The target is the DNA/RNA-binding protein Alba-like domain-containing protein from Nematocida ausubeli.

Target sequence: MKSTSYWLLQSILEEIAGDKKSLFAFGASIGTKIAEEMALKALPEETVSLVCYTSQVLDEYFECTLQTAQENGEVHIRINEELPADRLADKAEIIAGIITAVVGRVQNKRVRAKTYGAQAKIVVTE

Starting minibinder: RRYRLPENADEYDPSDPRDREDRDVNLRRSRLFFGSAGELRAFLARLPPELRARFALLAEWWQEAEDAA

Predicted complex (target, then binder):
């Protein structure tokens, strides 16, 4: 049984489907709120570690089966869900917005979160 | 831990601490998306009936929380 957050997110994906700017902005908006909740606990000091931890939090909140790997100082995040390809691409854009906002809110830093929609992947670099 | 959203009132027991925790978490996490019970209800009205029904208990909880404020 999927959580409330999962179904709400799916419903919003229907409303702003394909609009990358709106998807990213929505992600950044909820990412700021998520970061405020996360900051109630001790958080990783290294940016790479914070990004990986954020991916775990997103899996918990939205049941977004996320796989992370660190390569050459980058974090590669792949969405491993059984969804249509365009839905996965849109979700990748939201996740990119969330991660950017979390790192910005927690560490006062900008990271580059580039989406590869055809691969359901996000690559995060400092 | 996955926090469950009961699909109907029969699955929710307010005397059970676990169910109360599930309610609190679902209420808090849905606030990522909405600022009021009215906003939630407006959004739900746009959904297909079967999907809307999944949120009936959540809509009740939002209204309860606003009424208590």
């Amino acid at each position: 049984m999927k959580s409330t957050s999962y179904w709400l997110l799916q419903s919003i994906l229907e409303e702003i489907a394909g609009d990358k700017k709106s998807l990213f902005a929505f992600g950044a908006s909820i990412g700021t709120k998520i970061a405020e909740e996360m900051a109630l606990k001790a958080l990783p000091e290294e940016t790479v570690s914070l990004v990986c931890y954020t991916s775990q939090v997103l899996d918990e909140y939205f049941e977004c089966t996320l796989q992370t790997a660190q390569e050459n100082g980058e974090v590669h995040i792949r969405i491993n869900e059984e969804l249509p390809a365009d839905r996965l691409a849109d979700k990748a854009e939201i996740i990119a917005g969330i991660i950017t906002a979390v790192v910005g809110r927690v560490q006062n830093k900008r990271v580059r979160a580039k989406t590869y929609g055809a691969q359901a992947k996000i690559v995060v670099t400092e | 831990r996955r926090y469950r959203l009961p699909e109907n009132a029969d699955e929710y027991d307010p005397s059970d601490p676990r169910d109360r925790e599930d309610r609190d978490v679902n209420l808090r996490r849905s606030r990522l998306f909405f600022g009021s019970a009215g906003e939630l209800r407006a959004f739900l009205a746009r959904l297909p009936p079967e999907l809307r029904a999944r949120f009936a208990l959540l809509a009740e909880w939002w209204q309860e929380a606003e009424d208590a404020a």

Every structure and outcome here is a computed prediction, with no measurement of binding behind it.

## Variant 1: Y3H, N26S

We begin with Y3H and N26S. The binder's loop residue Y3 only grazes target S3, while N26, in its first helix, hydrogen-bonds to target T4.

The variant comes out ahead in the prediction and becomes our reference. Serine keeps the bond to T4, and binder H3 and L5 form backbone hydrogen bonds with target S3 and K2. Better pairing of the two chain ends probably helps, though we cannot credit either change alone.

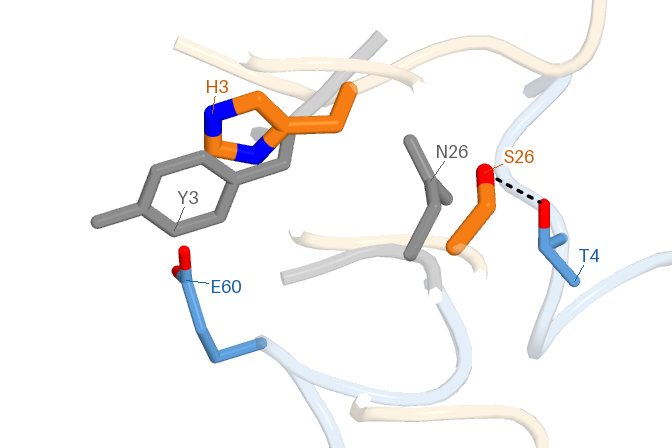
N26S and Y3H near target T4 and E60, with old side chains in gray, new ones in orange and target residues in blue. Only one of the repeated predictions is pictured each time, with dashes for its possible hydrogen bonds; a bond that most other predictions lack is treated as absent in the text.

## Variant 2: P48S, F55Y

Next come P48S, in a loop with no lasting target contact, and F55Y, in the third helix, where phenylalanine rests against target W7 and L8.

This scores far above the reference, and both changes carry forward. S48 makes no lasting contact either. Y55 keeps the ring contacts and adds hydrogen bonds to target S11 and the backbone of W7 and L8. A hydroxyl anchoring a well-seated ring is the likely benefit, although P48S may contribute.

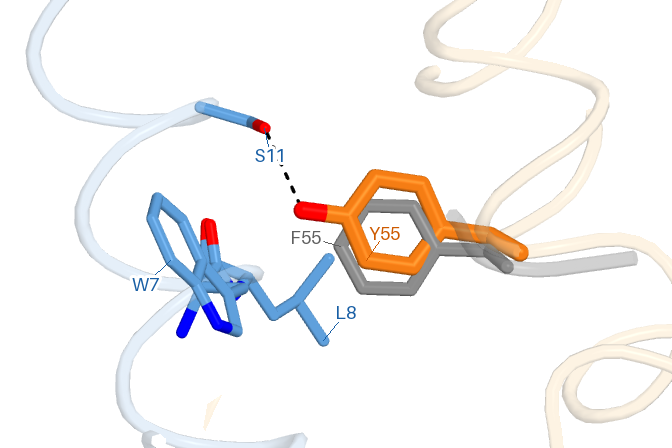
F55Y beside target W7, L8 and S11.

## Variant 3: L5F, L32V, F34Y, L51F

Here we have L5F, L32V, F34Y and L51F. Binder L5 bonds through its backbone to target T4, L32 lies against target K33, I34, Y61 and F62, and F34 covers target L8 and I12. L51 has no regular partner.

The variant ranks far lower, with no reliably placed complex. A hydroxyl at 34 may suit its greasy surroundings poorly, but any of these changes could be responsible.

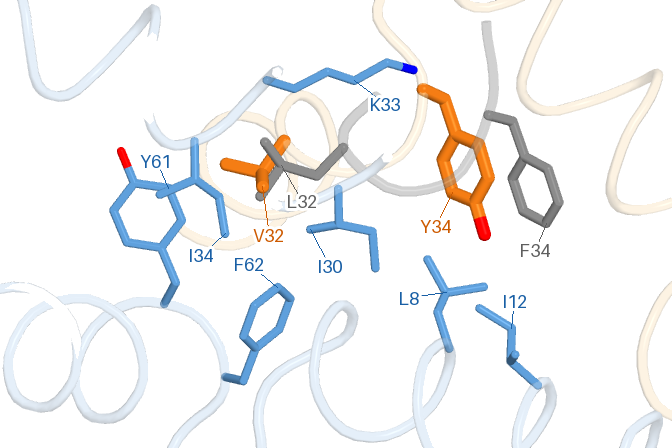
L32V and F34Y with target L8, I12, K33, I34, Y61 and F62.

## Variant 4: S30V, L51G

S30V alters a first-helix serine that brushes target T4 and L8. L51G removes a third-helix side chain that stays off the target.

The pair falls far behind in the prediction. V30 now meets L8, but binder F34 loses L8 and I12, and binder R29 loses its salt bridge to target E60. Valine may be crowding out a more useful neighbor, while the contacts say nothing about the glycine.

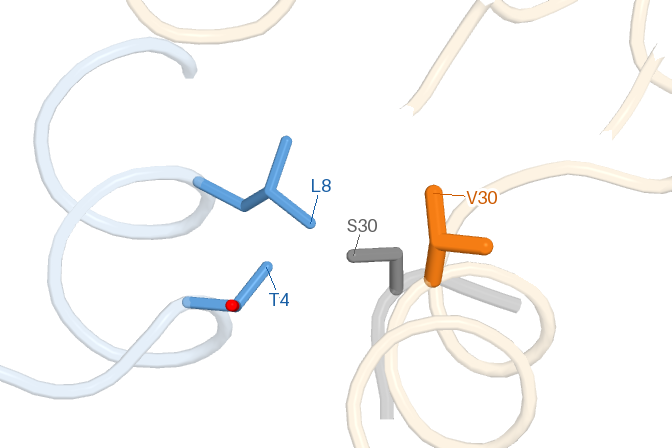
S30V next to target T4 and L8.

## Variant 5: L32Q, E60R

L32Q puts a polar side chain where leucine meets target K33, I34, Y61 and F62. With it comes E60R, at a third-helix binder position without lasting target contact.

The result is roughly level with the reference, which stays. Q32 keeps K33 and I34, gives up the aromatic rings and hydrogen-bonds to target E37, while R60 finds no partner. Polar bonding seems to compensate for lost hydrophobic contact.

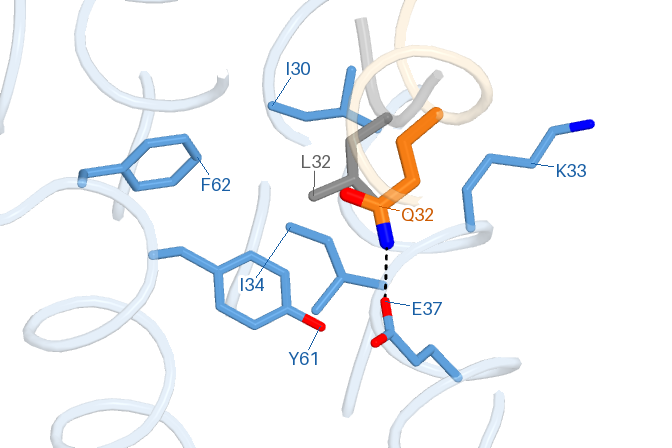
L32Q among target K33, I34, E37, Y61 and F62.

## Variant 6: L32Q, W62Y

Now L32Q, replacing that same leucine by target K33 and Y61, is paired with W62Y. Binder W62 sits in the third helix and has no persistent target contact.

This time the design scores far below the reference, and its position on the target is uncertain. Since glutamine was tolerated alongside E60R, suspicion falls on W62Y. The tryptophan may support the binder's own fold.

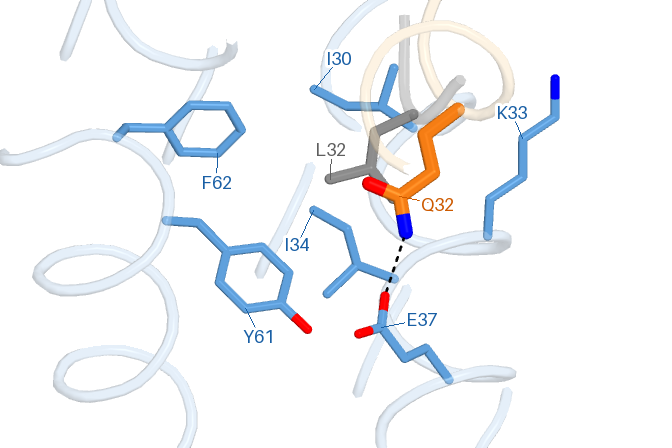
L32Q with target I30, K33, E37, Y61 and F62.

## Variant 7: R4E, L47E

R4E and L47E both put acids into binder loops. R4 lies against target M1, and L47 against target E15.

The prediction puts this variant far behind and yields no dependable binding geometry. A glutamate at 47 could be repelled by E15, though we cannot separate that from the charge reversal at 4.

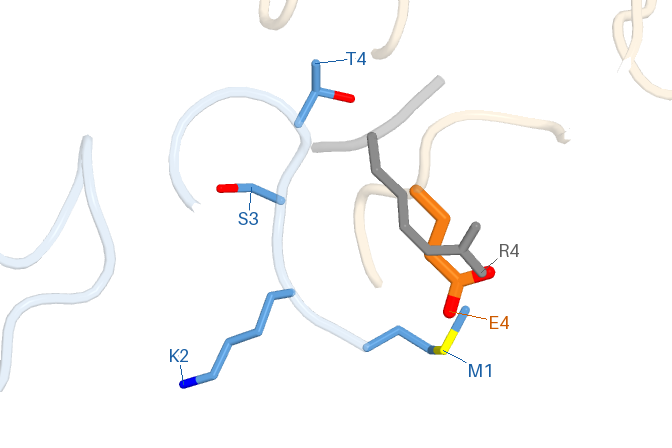
R4E, overlaid on the reference pose, near target M1, K2, S3 and T4.

## Variant 8: H3F, L5F, L51K, Y55F

The changes are H3F, L5F, L51K and Y55F. Binder H3 and L5 use their backbones to bond with target T4, L51 makes no lasting contact, and Y55 hydrogen-bonds to target W7, L8 and S11.

Together they rank far lower. K51 gains a salt bridge to target E14, and F5 rests on target S3 and T4. But the hydrogen bonds at 3, 5 and 55 disappear, and binder F34 leaves L8 and I12. Those losses plausibly outweigh the new charge pair.

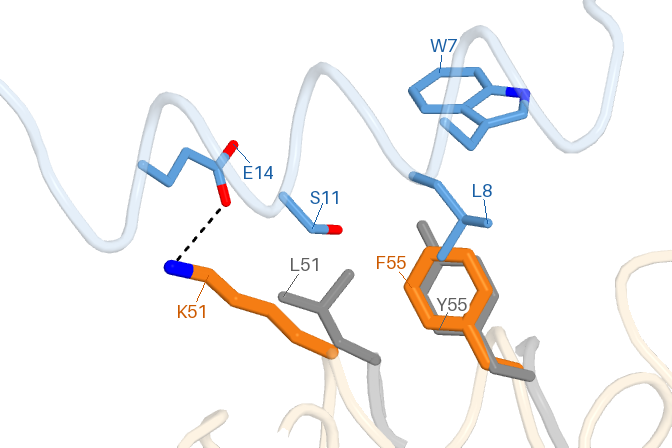
Y55F and L51K with target W7, L8, S11 and E14.

## Variant 9: L32A, F43Y

L32A trims the leucine lying against target K33, I34, Y61 and F62. F43Y adds a hydroxyl to a second-helix ring that covers target S11, I12 and E15.

The variant scores below the reference. Alanine only skims the surface, and Y43 keeps I12 and E15 but loses S11. Binder R28 gains a salt bridge to target E37, apparently too little to offset the thinner packing.

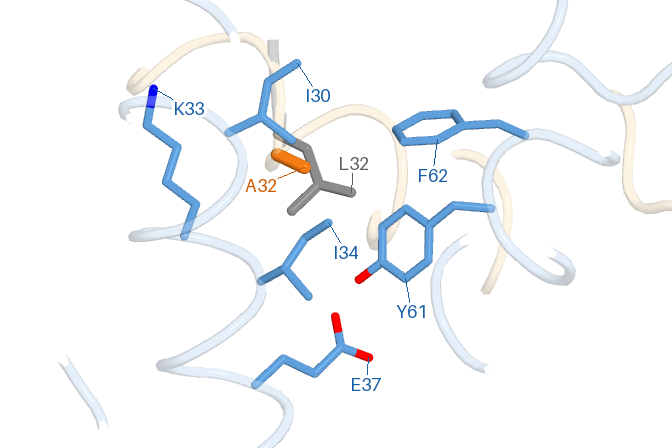
L32A facing target I30, K33, I34 and Y61.

## Variant 10: R28F, F43V

R28F replaces a first-helix arginine at the fringe of target E37. F43V shrinks the ring over target S11, I12 and E15.

This comes out far behind, and the prediction cannot settle on a complex. Valine probably covers too little of the target helix, and phenylalanine at 28 offers no charge to E37. Either could matter.

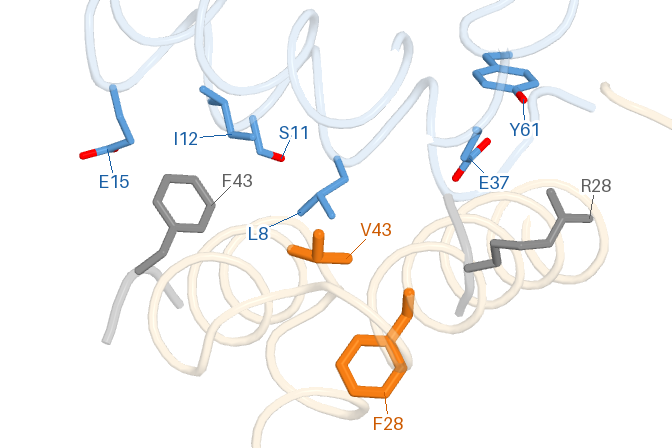
F43V and R28F, overlaid on the reference pose, with target S11, I12, E15 and E37.

## Variant 11: R2Y, R29L

R2Y and R29L each remove a positive charge. Binder R2 forms a salt bridge with target E63, while R29 pairs with target E60 and leans on Y61.

The design ranks far lower and docks differently, with Y2 against target E36 and L29 against target L9. The arginines may help orient the binder on this acidic stretch.

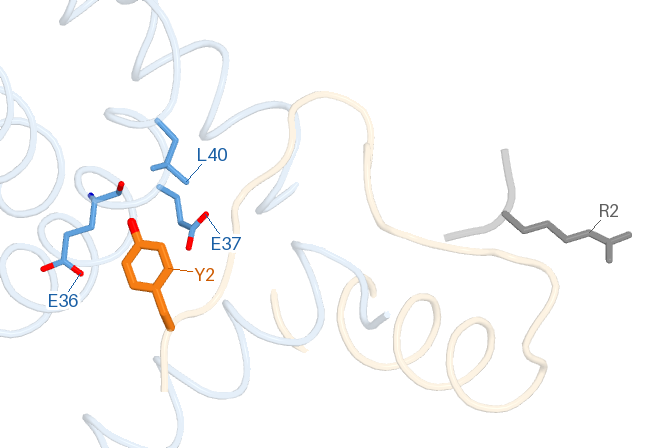
R2Y near target E36, E37 and L40, with the earlier binder overlaid on the variant's pose.

## Variant 12: R4H, L40S, F43L, Y55F

Consider R4H, L40S, F43L and Y55F. Binder R4 touches target M1, and L40, in the second helix, just reaches target L8. F43 covers target S11, I12 and E15, and Y55 bonds to W7, L8 and S11.

The combination scores far below the reference, without a trustworthy pose. Smaller side chains and a missing hydroxyl probably loosen the fit along the target's first helix, but no single cause is isolated.

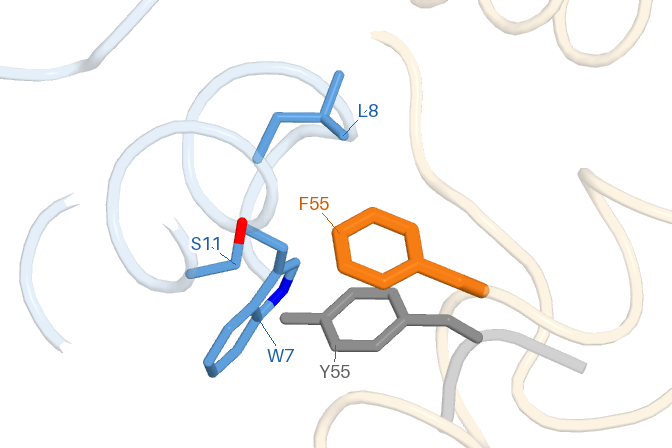
Y55F with target W7, L8 and S11.

## Variant 13: L32R, F43L

L32R introduces a positive charge where leucine contacts target K33, I34, Y61 and F62. F43L removes the aromatic ring from target S11, I12 and E15.

In the prediction, the variant finishes far behind, with its placement unresolved. Arginine might be repelled by K33, and leucine may fill the ring's space poorly.

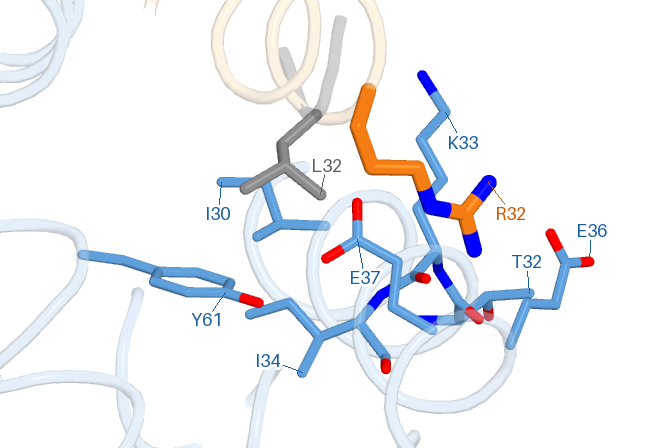
L32R, overlaid on the reference pose, near target K33, I34, E36, E37 and Y61.

## Variant 14: R4K, L32S, L47R, R54K

Now take R4K, L32S, L47R and R54K. Binder R4 meets target M1, L32 the patch around target K33 and Y61, and L47 target E15. R54 lightly brushes target W7.

The set ranks far lower. K4 extends along target M1 to S3, R47 forms a salt bridge with target E14, and K54 remains marginal. However, S32 hardly reaches its patch, binder F34 loses L8, and Y55 no longer packs against W7. Again, added salt bridges seem unable to make up for lost packing.

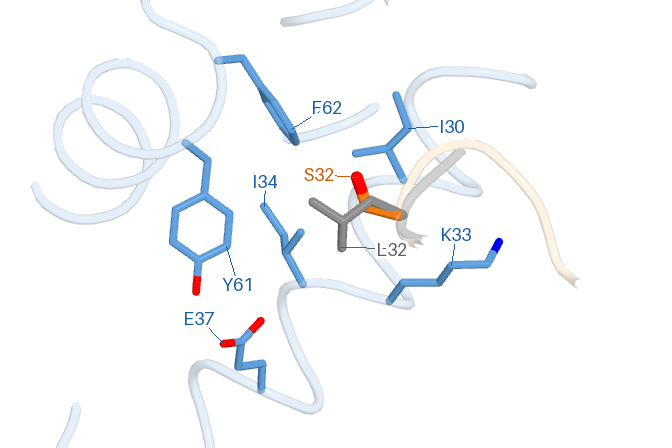
L32S opposite target I30, K33, I34 and F62.

## Variant 15: H3F, Y55W

H3F changes the loop residue whose backbone pairs with target T4. Y55W enlarges the ring that bonds to target S11 and the backbone of W7 and L8.

This scores far below the reference. W55 reaches T4 and still bonds to S11, but the backbone bonds are gone. F3 loses touch with the target, and binder R2 and R29 lose their salt bridges. The bulkier ring may shift the binder, though H3F could also be the cause.

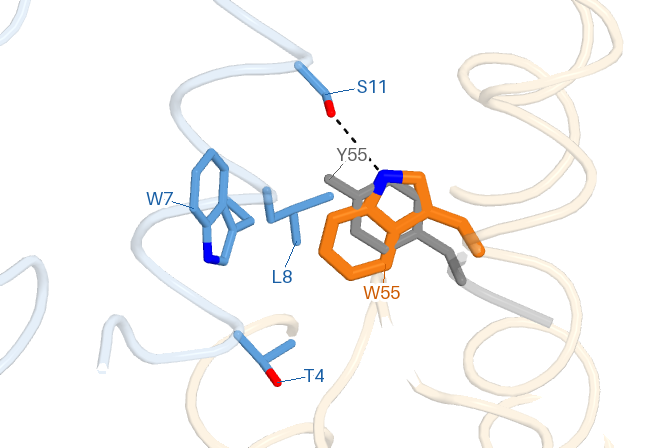
Y55W against target T4, W7, L8 and S11.

## Variant 16: L32Q, L40W, L51G, E60R

Here L32Q and E60R are joined by L40W and L51G. Binder L32 contacts target K33, I34, Y61 and F62, L40 grazes target L8, and binder L51 and E60 have no lasting target partners.

The variant comes out ahead, and all four changes enter the new reference. Q32 hydrogen-bonds to target E37 and Y61 while lying against K33 and Y61. Binder L5 reaches target W7, and R2 gains a salt bridge to target D59.

L32Q and E60R alone were level, so the added pair appears to matter. Yet W40 still only grazes L8, and G51, like R60, stays off the target, so their effect is presumably indirect. It also shows that G51 need not explain variant 4.

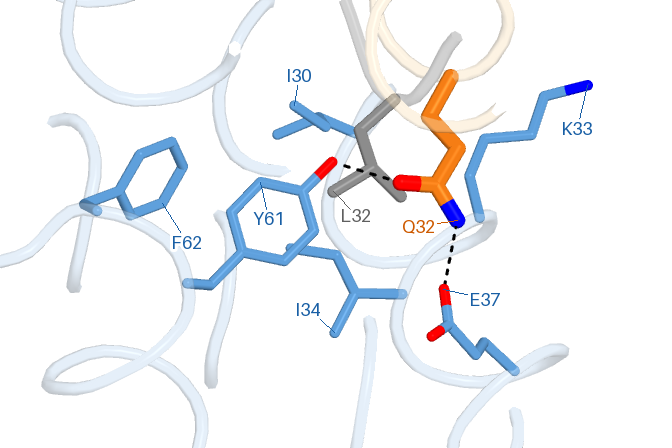
L32Q with target K33, E37 and Y61.

## Variant 17: S30L, F33V, R46A, R54N

The changes are S30L, F33V, R46A and R54N. Binder F33, in the first helix, nests among target S5, L8, L9, I12, F26, I30, Y61 and F62. S30 brushes L8, R46 forms a salt bridge with target E15, and R54 rests on target W7.

The design ranks far lower, and no convincing complex emerges. Valine probably leaves the hydrophobic pocket underfilled, though the other changes may share the blame.

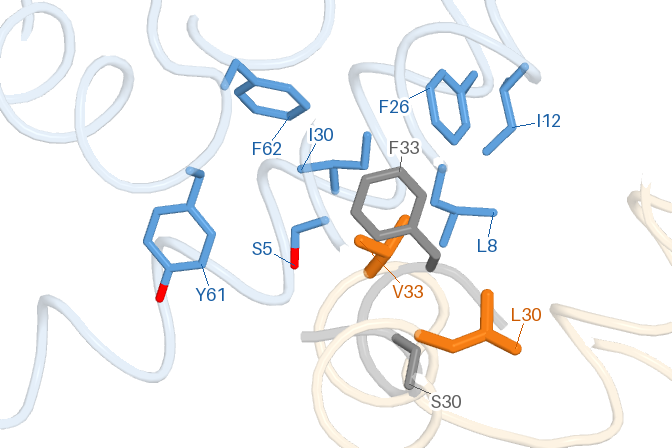
F33V and S30L with target L8, I12, F26, I30, Y61 and F62.

## What this target wants

The best design is variant 16, which ranks far higher than the start and has a confidently predicted interface. It carries Y3H, N26S, L32Q, L40W, P48S, L51G, F55Y and E60R.

Final sequence: RRHRLPENADEYDPSDPRDREDRDVSLRRSRQFFGSAGEWRAFLARLSPEGRARYALLARWWQEAEDAA

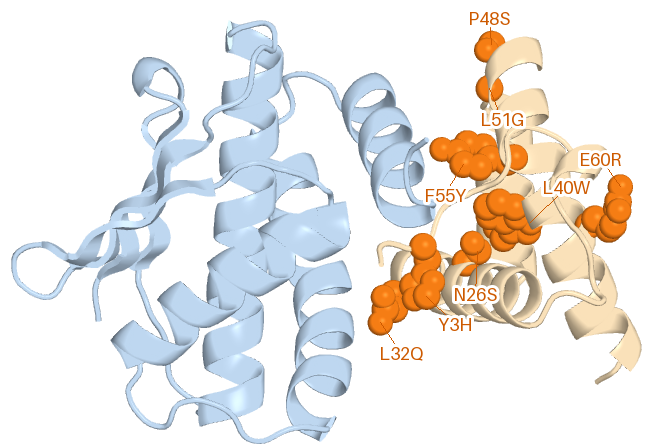
The final complex, with the target pale blue, the binder pale orange and side chains that differ from the start as orange spheres.

The predictions favor an aromatic center, with binder F33 in the pocket lined by target L8, I12, F26, Y61 and F62, and with F34 and F43 against L8. At 55 they favor tyrosine, whose ring meets target W7 and L8 and whose hydroxyl can bond to S11 and the nearby backbone.

Around that center, binder position 32 accepts leucine or glutamine, both long enough to reach the surface around target K33 and Y61. Serine at 26 bonds to target T4, and the binder's opening loop pairs with the target's first residues. Arginines at 2, 29 and 46 meet the target's acids, in the final design D59 and E63, E37, and E15 respectively.

The predictions disfavor designs that shrink F33 or F43, put a small or positive side chain at 32, enlarge S30, replace Y55 or W62, strip those arginines, or add acids at 4 and 47. Because the changes came in groups, each warning about a single position remains an inference.